A binder to this site on the DUF4065 domain-containing protein from Methanomicrobiales has to reconcile two kinds of chemistry. The surface, built from helices and adjoining loops, places valine, leucine and aromatic side chains beside acidic and other polar groups. Covering the nonpolar parts tends to displace water from their polar neighbours, which then need new partners. All structures and outcomes here are computed by a predictive model, not measured in an experiment.

The target sequence is: MTEVDNPGPLQIVYLVKKLSDMSYPQIGRTVIQKMTYLISREGLADYTFSLYHYGPYSGRASSDLDQISASGMVNVEWQGDKGYFISPEQKGIQAIEKLSPSERSEIDRVVERYHEFSAIKLSLIATALYVIDKNNVTDDEELIDVVTSLKPQYAGRVEQILREAEIIPLATVNI

The starting binder is a nanobody of 113 residues: DVQLVESGGGLVQPGGSLRLSCAASESLSSKDALAWYRQGPGEQRELVAVIVFEYLTDYADSVKGRFTISRDNAKNMVYLLMSNLRPEDTAVYYCNRFGDKPWGQGTQVTVSS

Structure prediction before any mutation:
């Protein structure tokens, strides 16, 4: 059993590298939090999440990001009016070679599914998935209502975004 | 605007219990997400608990299993039942719609022997 070690920090470095390779416009702290949550759903990134203003958040994942920055594995740059920009460093690129092929494949799958969504859309998507997992919300209309209650500024957009992300089935039948 | 006013704070011994109340100035939708927050000395304000409808709840890890959020929509009330209180629960507690501003004055909870 190789799960004695917590590979969370290296998995975050891999997320940064993968998003960078896919030319994600701004790899910020919010995006890393939501992507870390999304891979945690697949059994990776063993962190505890709770709701916050922008959806599920892990303080430990935030602290680990600070530590991998301090160790030179990623660069975290504050650009005042634009926020944080995170990029991989060569030390981190070398370190992620320790991740198993299974871990890399699973992270690739998650990033490839979600990389086209903005930070706002990722926040709504992650909130919906968190509510499903935590509260066993399985009804589509109830899910829309709950996410809308948590994100009322996006009330008119929640259903569309959840359908776009295939969390809720598409309304049209293409058979 | 709906105003939310906190009450029920006080001095309590470690291991004790306290129930905070939050009164809304007018009817709240059952679909409003309502929350309790706290701010301890020298700390950032943190989410403690959230409730959607009368049953869908989430809690900070530090209070899970000890605190219970509830709401009574007929009375326009939100409650936080705090059990097995610890000194680190000492804070000003605030009630609001989840993510909303501005904040009220809060209610002080002090856990001290």
């Amino acid at each position: 059993m190789t799960e004695v070690d917590n590979p969370g920090p290296l998995q975050i470095v891999y997320l940064v590298k993968k998003l960078s390779d896919m030319s994600y416009p701004q790899i910020g702290r919010t995006v890393i939090q939501k992507m870390t949550y999304l891979i945690s759903r697949e059994g990776l990134a063993d962190y505890t999440f709770s709701l916050y203003h922008y959806g599920p958040y892990s303080g430990r994942a935030s602290s680990d990001l600070d530590q991998i920055s301090a160790s030179g594995m990623v660069n975290v740059e504050w650009q005042g009016d634009k926020g944080y920009f995170i990029s991989p460093e060569q030390k981190g690129i070398q370190a992620i070679e320790k991740l198993s092929p299974s871990e890399r494949s699973e992270i690739d799958r998650v990033v490839e599914r979600y990389h086209e969504f903005s930070a706002i859309k990722l926040s709504l998507i992650a909130t919906a998935l968190y509510v499903i997992d935590k509260n066993n919300v399985t009804d589509d209309e109830e899910l829309i209502d709950v996410v809308t209650s948590l994100k009322p500024q996006y009330a008119g957009r929640v259903e569309q975004i959840l359908r776009e992300a295939e969390i809720i089935p598409l309304a049209t039948v293409n058979i | 605007d709906v105003q939310l006013v906190e009450s029920g704070g006080g001095l309590v011994q470690p291991g004790g219990s306290l129930r905070l109340s939050c009164a809304a100035s007018e009817s709240l939708s059952s679909k409003d997400a309502l929350a309790w927050y706290r701010q301890g000395p020298g700390e950032q304000r943190e989410l403690v608990a959230v409730i959607v409808f009368e049953y869908l709840t989430d809690y900070a890890d530090s209070v899970k299993g000890r605190f219970t959020i509830s709401r009574d929509n007929a009375k326009n009330m939100v409650y936080l039942l705090m059990s097995n209180l610890r000194p680190e629960d000492t804070a000003v507690y605030y009630c609001n719609r989840f993510g909303d501003k501005p904040w009220g004055q809060g209610t002080q909870v002090t856990v001290s022997s």

Numbering runs sequentially along each chain and follows no antibody scheme. In the starting complex, the binder's CDR1 meets target Asp145 and Ser149, its CDR2 stretches from target Glu142 and Val146 across to Leu51 and Tyr130, and its CDR3 reaches target Tyr52 and Leu150. Each candidate is built on, and compared with, the best design so far, called the baseline.

The first candidate carries L56V in CDR2, where leucine rests against target Asn135 and Val146. It is predicted to bind better and becomes the baseline. Valine touches the same residues, so the contacts alone do not explain the gain; its shorter, β-branched side chain may fit the space more easily.

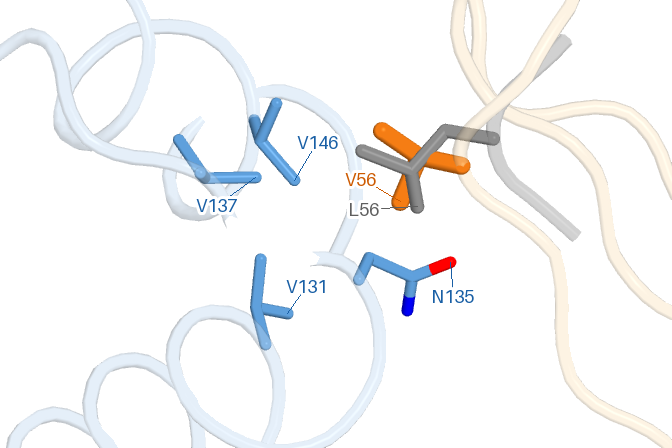
L56V beside target Val131, Asn135, Val137 and Val146, with the old side chain in gray, the new one in orange and target residues in blue. These views use one predicted model apiece and draw its polar contacts as dashes; the description keeps to bonds found in a majority of the models.

F53G removes the CDR2 ring that lies against target Val146. The substitution is predicted to be harmful. Glycine makes no lasting contact, and although binder Tyr55 gains target Val137 and Val146, binder Val56 and Thr57 lose their contacts. A missing ring and a more flexible backbone probably unsettle the loop.

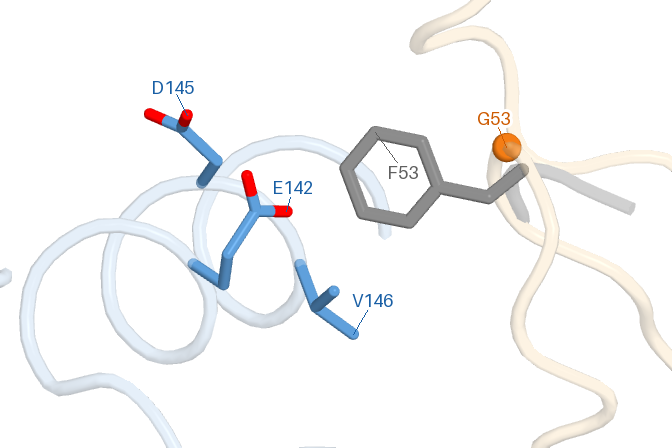
F53G with target Glu142, Asp145 and Val146.

T57Y+D58L+F98I alters CDR2 and CDR3 together. Binder Thr57 forms a backbone hydrogen bond with target Asn135, binder Asp58 hydrogen-bonds to target Tyr130 and the Leu51 backbone, and binder Phe98 touches target Tyr52 and Leu150. This candidate is predicted to bind worse. The tyrosine preserves the backbone bond, but the leucine offers only nonpolar contact, and the isoleucine reaches only target Leu150. Lost hydrogen bonds and reduced aromatic coverage could both contribute.

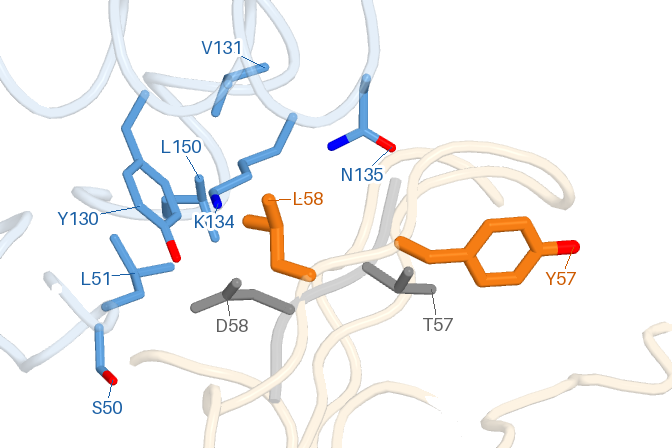
D58L and T57Y among target Ser50, Leu51, Tyr130, Asn135 and Leu150.

F53R puts a positive charge in place of the ring on target Val146. It is predicted to be harmless but brings no gain, and the baseline keeps phenylalanine. Arginine forms a salt bridge with target Asp145, which plausibly offsets the nonpolar contact it gives up.

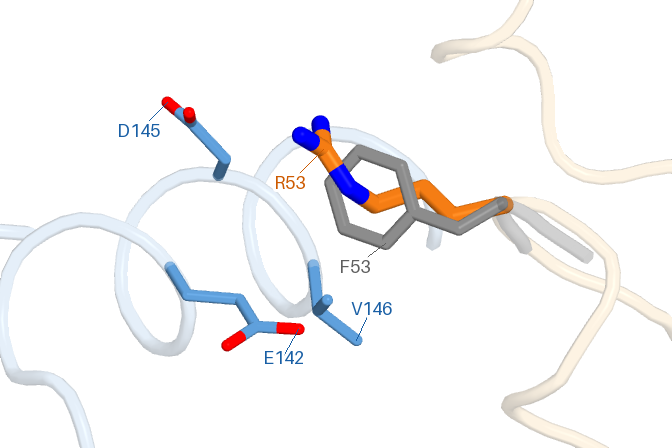
F53R with target Glu142, Asp145 and Val146.

D58V changes only the CDR2 aspartate that hydrogen-bonds to target Leu51 and Tyr130. Predicted binding is worse. Valine still touches both residues but bonds to neither, and the salt bridge between binder Lys31 and target Asp145 also disappears. As with leucine earlier, nonpolar contact seems a poor replacement for the carboxylate's hydrogen bonds.

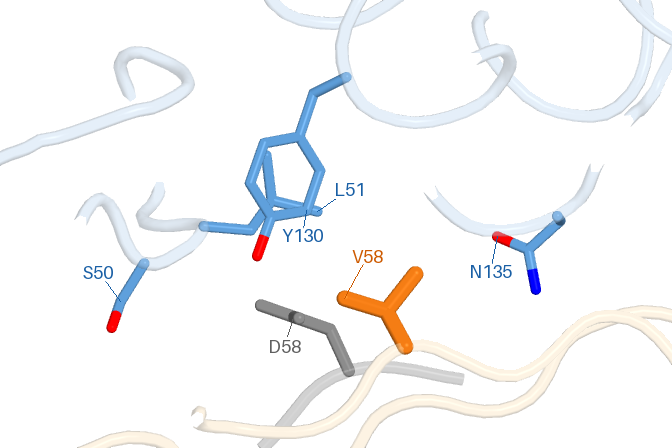
D58V with target Ser50, Leu51, Tyr130 and Asn135.

In CDR1, D32Y replaces an aspartate that has no consistent contact with the target. Predicted binding is essentially unchanged, and the substitution is not retained. The tyrosine only grazes target Ser149, presumably too lightly to matter.

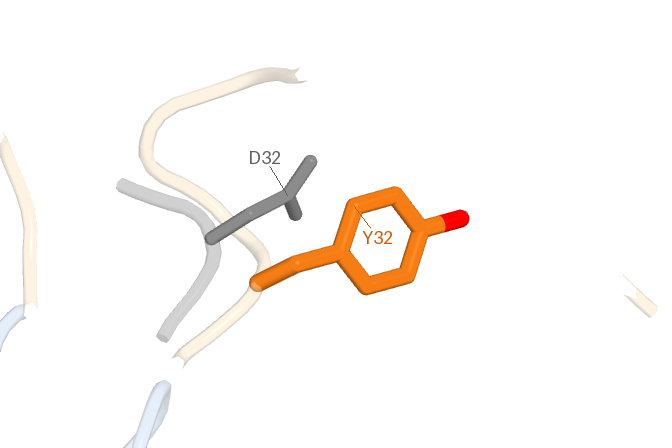
D32Y, with no target residue near enough to be drawn.

Y59Q exchanges a CDR2 tyrosine that just brushes target Ser50. The change is predicted to be neutral, so the baseline stands. Glutamine makes the same marginal contact, suggesting that the ring contributes little to the interface.

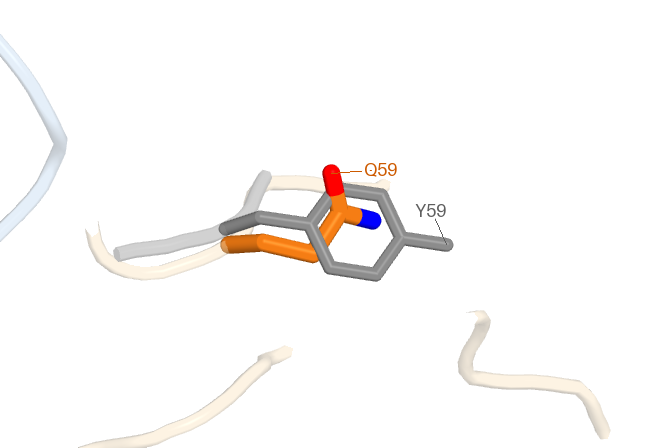
Y59Q, with no target residue within drawing distance.

F53Y adds a hydroxyl to the CDR2 ring that contacts target Val146. It is predicted to be helpful and joins L56V in the baseline. Tyrosine keeps that contact, extends to target Glu142 and Asp145, and hydrogen-bonds to the latter. Nearby, binder Tyr55 gains target Val137 and binder Val56 gains target Val131. Tyrosine appears to combine what phenylalanine and arginine each offer alone: nonpolar coverage and a polar partner for the acid.

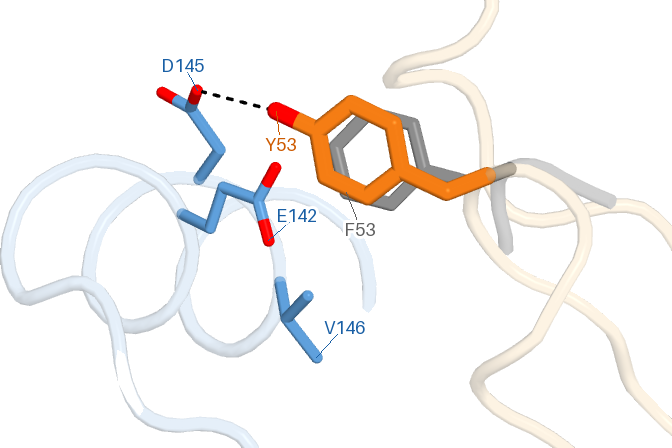
F53Y with target Glu142, Asp145 and Val146.

T57L replaces the CDR2 threonine that forms a backbone hydrogen bond with target Asn135. The candidate is predicted to bind far worse. Leucine reaches target Leu51, Val131, Val146 and Leu150, but the backbone bond is lost, and binder Val52 and Val56 both give up contacts. The leucine probably competes with its neighbours for the same surface and displaces the loop, so that new hydrophobic contact comes at a net cost.

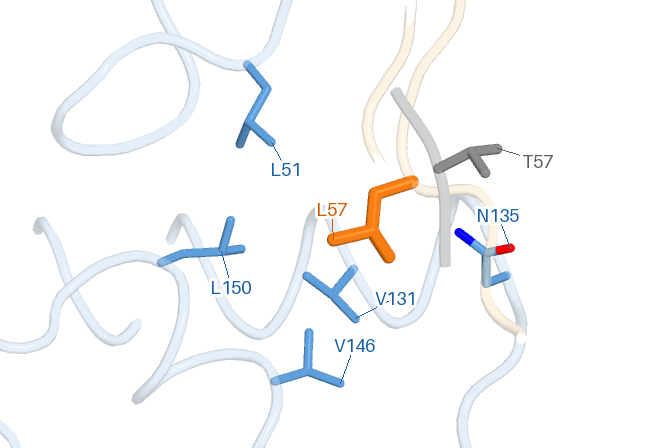
T57L among target Leu51, Val131, Asn135, Val146 and Leu150.

F98N puts a small amide in place of the CDR3 ring, which in this baseline rests on target Leu150. It is predicted to be harmful. Asparagine only skims target Ser149 and Pro152, and binder Val52 also parts from target Leu150. The likely cost is leaving that leucine poorly covered.

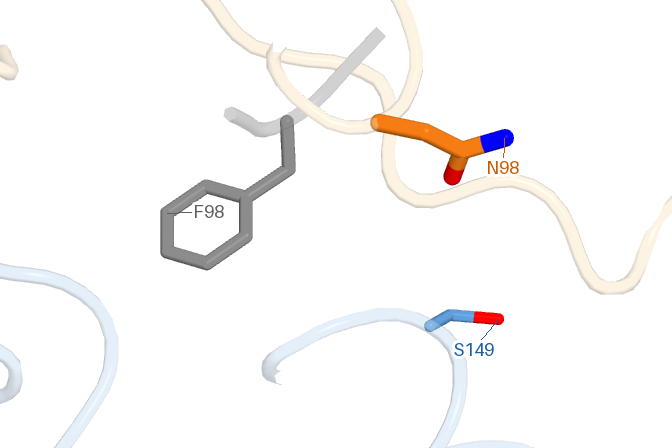
F98N near target Ser149, with the old binder laid onto the new pose.

L28I+Y53G+V56L combines a change at a noncontacting CDR1 position with two in CDR2. Binder Tyr53 engages target Glu142, Asp145 and Val146, while binder Val56 meets target Val131, Asn135 and Val146. Predicted binding is much worse. Neither the isoleucine nor the glycine holds a contact, the leucine shifts to target Leu150, and the hydrogen bonds to target Glu142 and Asn135 vanish. CDR2 seems to rearrange, as it does with the earlier glycine, although the blame cannot be apportioned.

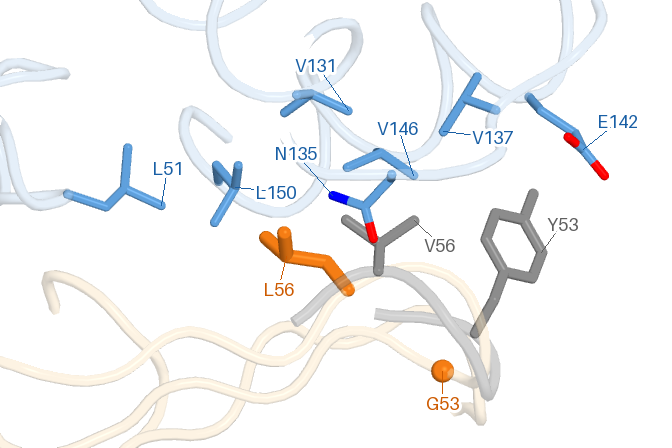
V56L and Y53G with target Val131, Asn135, Glu142, Val146 and Leu150.

D32N+Y55F+F98L involves every CDR. Binder Asp32 now grazes target Ser149, binder Tyr55 touches target Val137 and hydrogen-bonds to Glu142, and binder Phe98 covers target Leu150. This combination is predicted to be very harmful. The asparagine and leucine keep their predecessors' contacts, but binder Phe55 loses the hydrogen bond and makes only glancing contact. The missing hydroxyl is a plausible cause, though it is not tested alone.

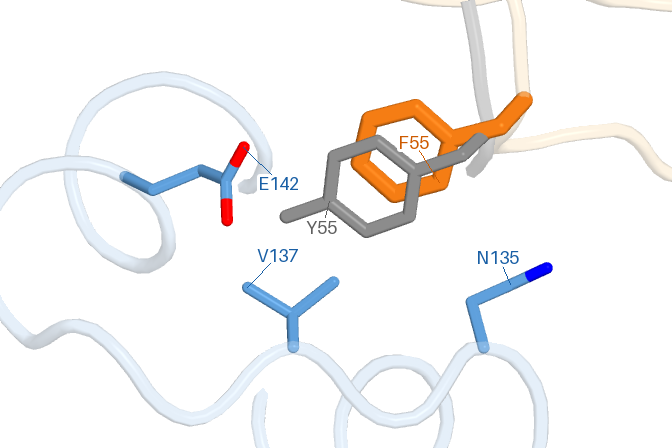
Y55F with target Asn135, Val137 and Glu142.

T57Y, now on its own, replaces the threonine linked through the backbone to target Asn135. It is predicted to bind worse. The new tyrosine scarcely reaches that asparagine, and binder Tyr53 and Tyr55 lose some of their packing. The backbone bond survives with tyrosine in the earlier combination, so its loss is not inevitable, but bulk here appears hard to accommodate.

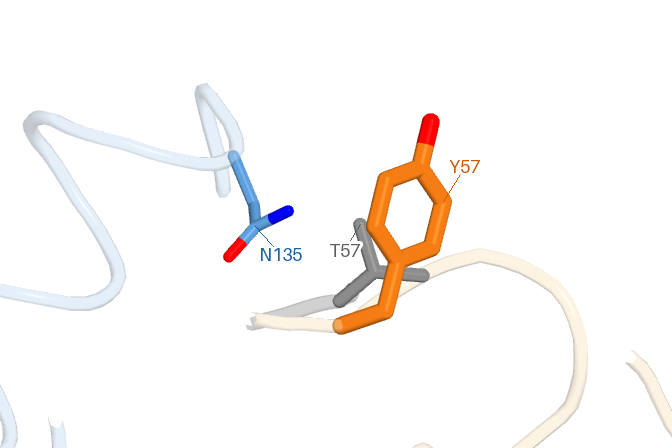
T57Y beside target Asn135.

V50I enlarges a CDR2 valine in faint contact with target Leu51 and Leu150. The substitution is predicted to be harmless, without benefit, and is not carried forward. Isoleucine settles against target Leu150, while binder Val52 loses that contact and binder Lys31 loses its backbone bond to target Ser149. The gain and losses may cancel.

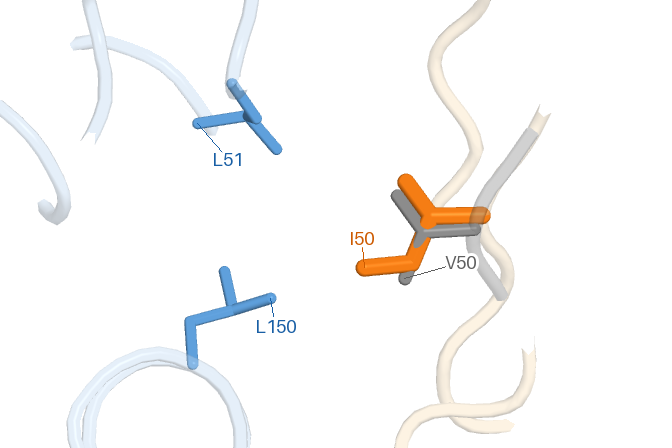
V50I with target Leu51 and Leu150.

A33P+Y53W+Y55K changes the CDR1 alanine against target Ser149 and the CDR2 tyrosines that hydrogen-bond to target Asp145 and Glu142. The candidate is predicted to bind far worse. Proline retains the alanine's contact. Tryptophan touches both acids but loses the hydrogen bond and target Val146, while lysine forms a salt bridge with target Glu142 but leaves Val137. Charge pairing apparently cannot make up for the combined changes, which may include backbone strain from proline.

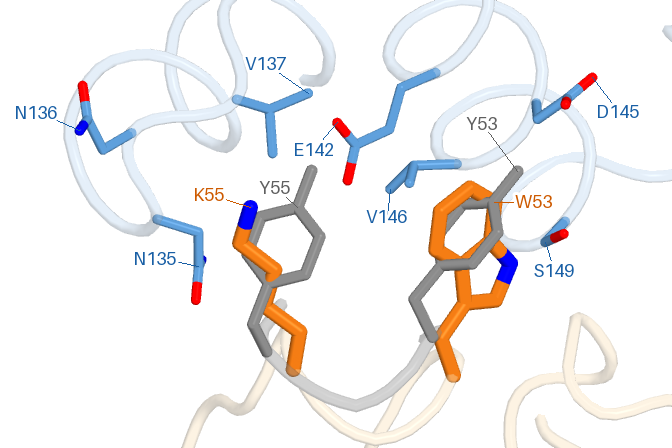
Y53W and Y55K with target Val137, Glu142, Asp145 and Val146.

S30R+F98W+K101T alters the CDR3 ring on target Leu150, along with a CDR1 serine and a CDR3 lysine that have no lasting target contact. It is predicted to bind better, and all three substitutions enter the baseline. Tryptophan spans target Tyr52, His53 and Leu150 and hydrogen-bonds to the backbone of that leucine. Its larger ring and indole NH offer the likeliest explanation, since the arginine and threonine stay off the target, but indirect effects from those two cannot be excluded.

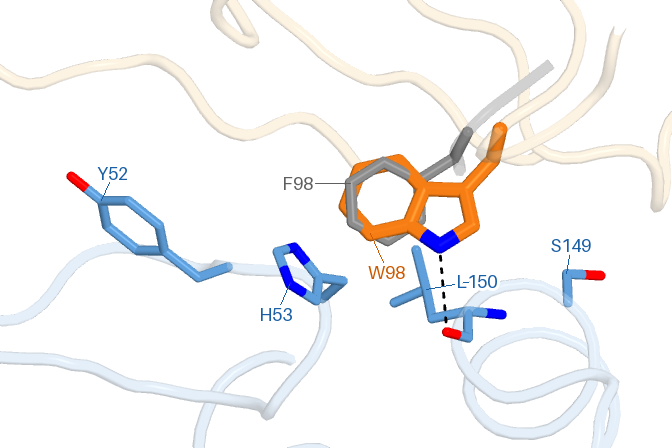
F98W with target Tyr52, His53, Ser149 and Leu150.

Y55R+V56I+W98F replaces that tryptophan, together with the CDR2 tyrosine on target Val137 and Glu142 and the valine on target Val131, Asn135 and Val146. The set is predicted to be strongly harmful. Arginine gains a salt bridge with target Glu142 and a hydrogen bond to the Asn135 backbone but leaves Val137. Isoleucine loses target Val131, and phenylalanine keeps only its packing against target Leu150. These losses together probably outweigh the new polar contacts.

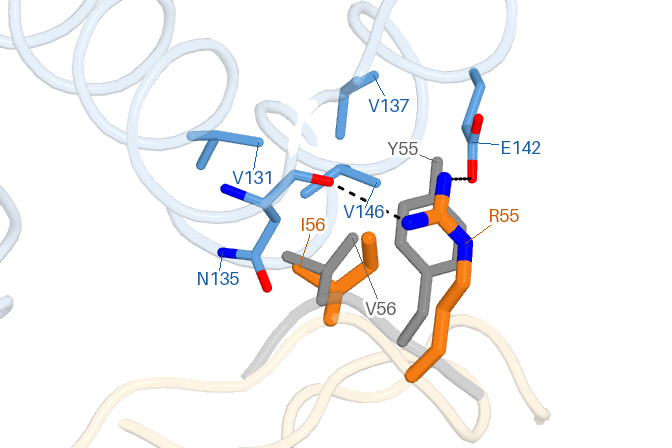
V56I and Y55R with target Val131, Asn135, Val137, Glu142 and Val146.

V56L alone restores the starting leucine where valine meets target Val131, Asn135 and Val146. Predicted binding is far worse, and valine stays. Leucine misses target Val131, binder Val52 loses target Val146, and binder Tyr53 loses its contact with target Glu142 and its hydrogen bond to Asp145. In keeping with the first candidate, the compact valine seems to let the surrounding loop sit more closely on the target.

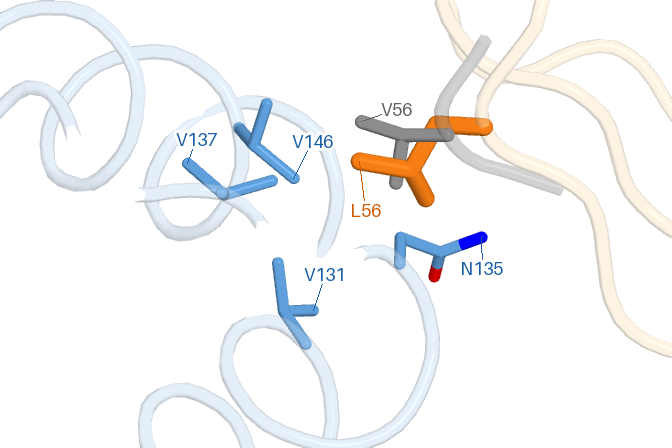
V56L with target Val131, Asn135, Val137 and Val146.

The best design overall carries S30R+F53Y+L56V+F98W+K101T. It is predicted to bind far better than the starting nanobody, and its interface is modelled with confidence.

Its sequence is: DVQLVESGGGLVQPGGSLRLSCAASESLSRKDALAWYRQGPGEQRELVAVIVYEYVTDYADSVKGRFTISRDNAKNMVYLLMSNLRPEDTAVYYCNRWGDTPWGQGTQVTVSS

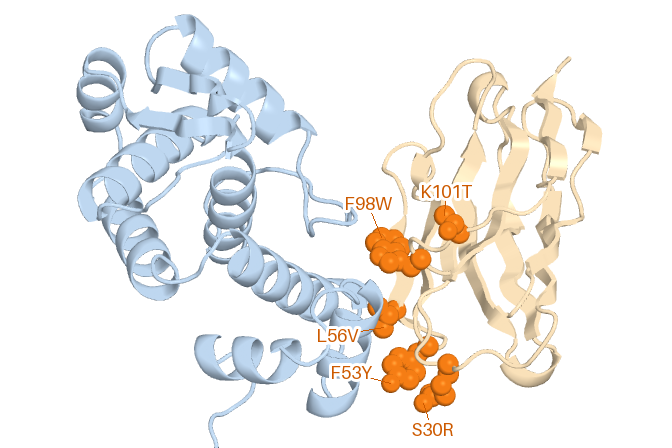
The final complex, with the target in pale blue, the binder in pale orange and the side chains that differ from the start as orange spheres.

Against this target, the predictions favor an interface carried by CDR2 and binder position 98, using rings that both cover nonpolar surface and donate a hydrogen bond. Binder Tyr53 does this for target Val146 and Asp145, binder Tyr55 for target Val137 and Glu142, and binder Trp98 for target Tyr52, His53 and Leu150. The preferences for Tyr55 and Trp98 rest on combined substitutions and are less certain. Between these rings, the favored binder has a compact valine at 56, a small threonine at 57 that preserves the backbone bond to target Asn135, and an aspartate at 58 to accept hydrogen bonds from target Leu51 and Tyr130. Binder Lys31, Ala33 and Val52 add supporting contacts, while positions 32, 50 and 59 tolerate the single substitutions tried without gain.

The predictions disfavor glycine at binder position 53, leucine at 56, bulky residues at 57, aliphatic residues at 58 and a small polar residue at 98. Combinations that replace binder Tyr55 also fare badly, even when they add a salt bridge. A new contact is best judged by what it costs the neighbouring residues as well as by what it adds.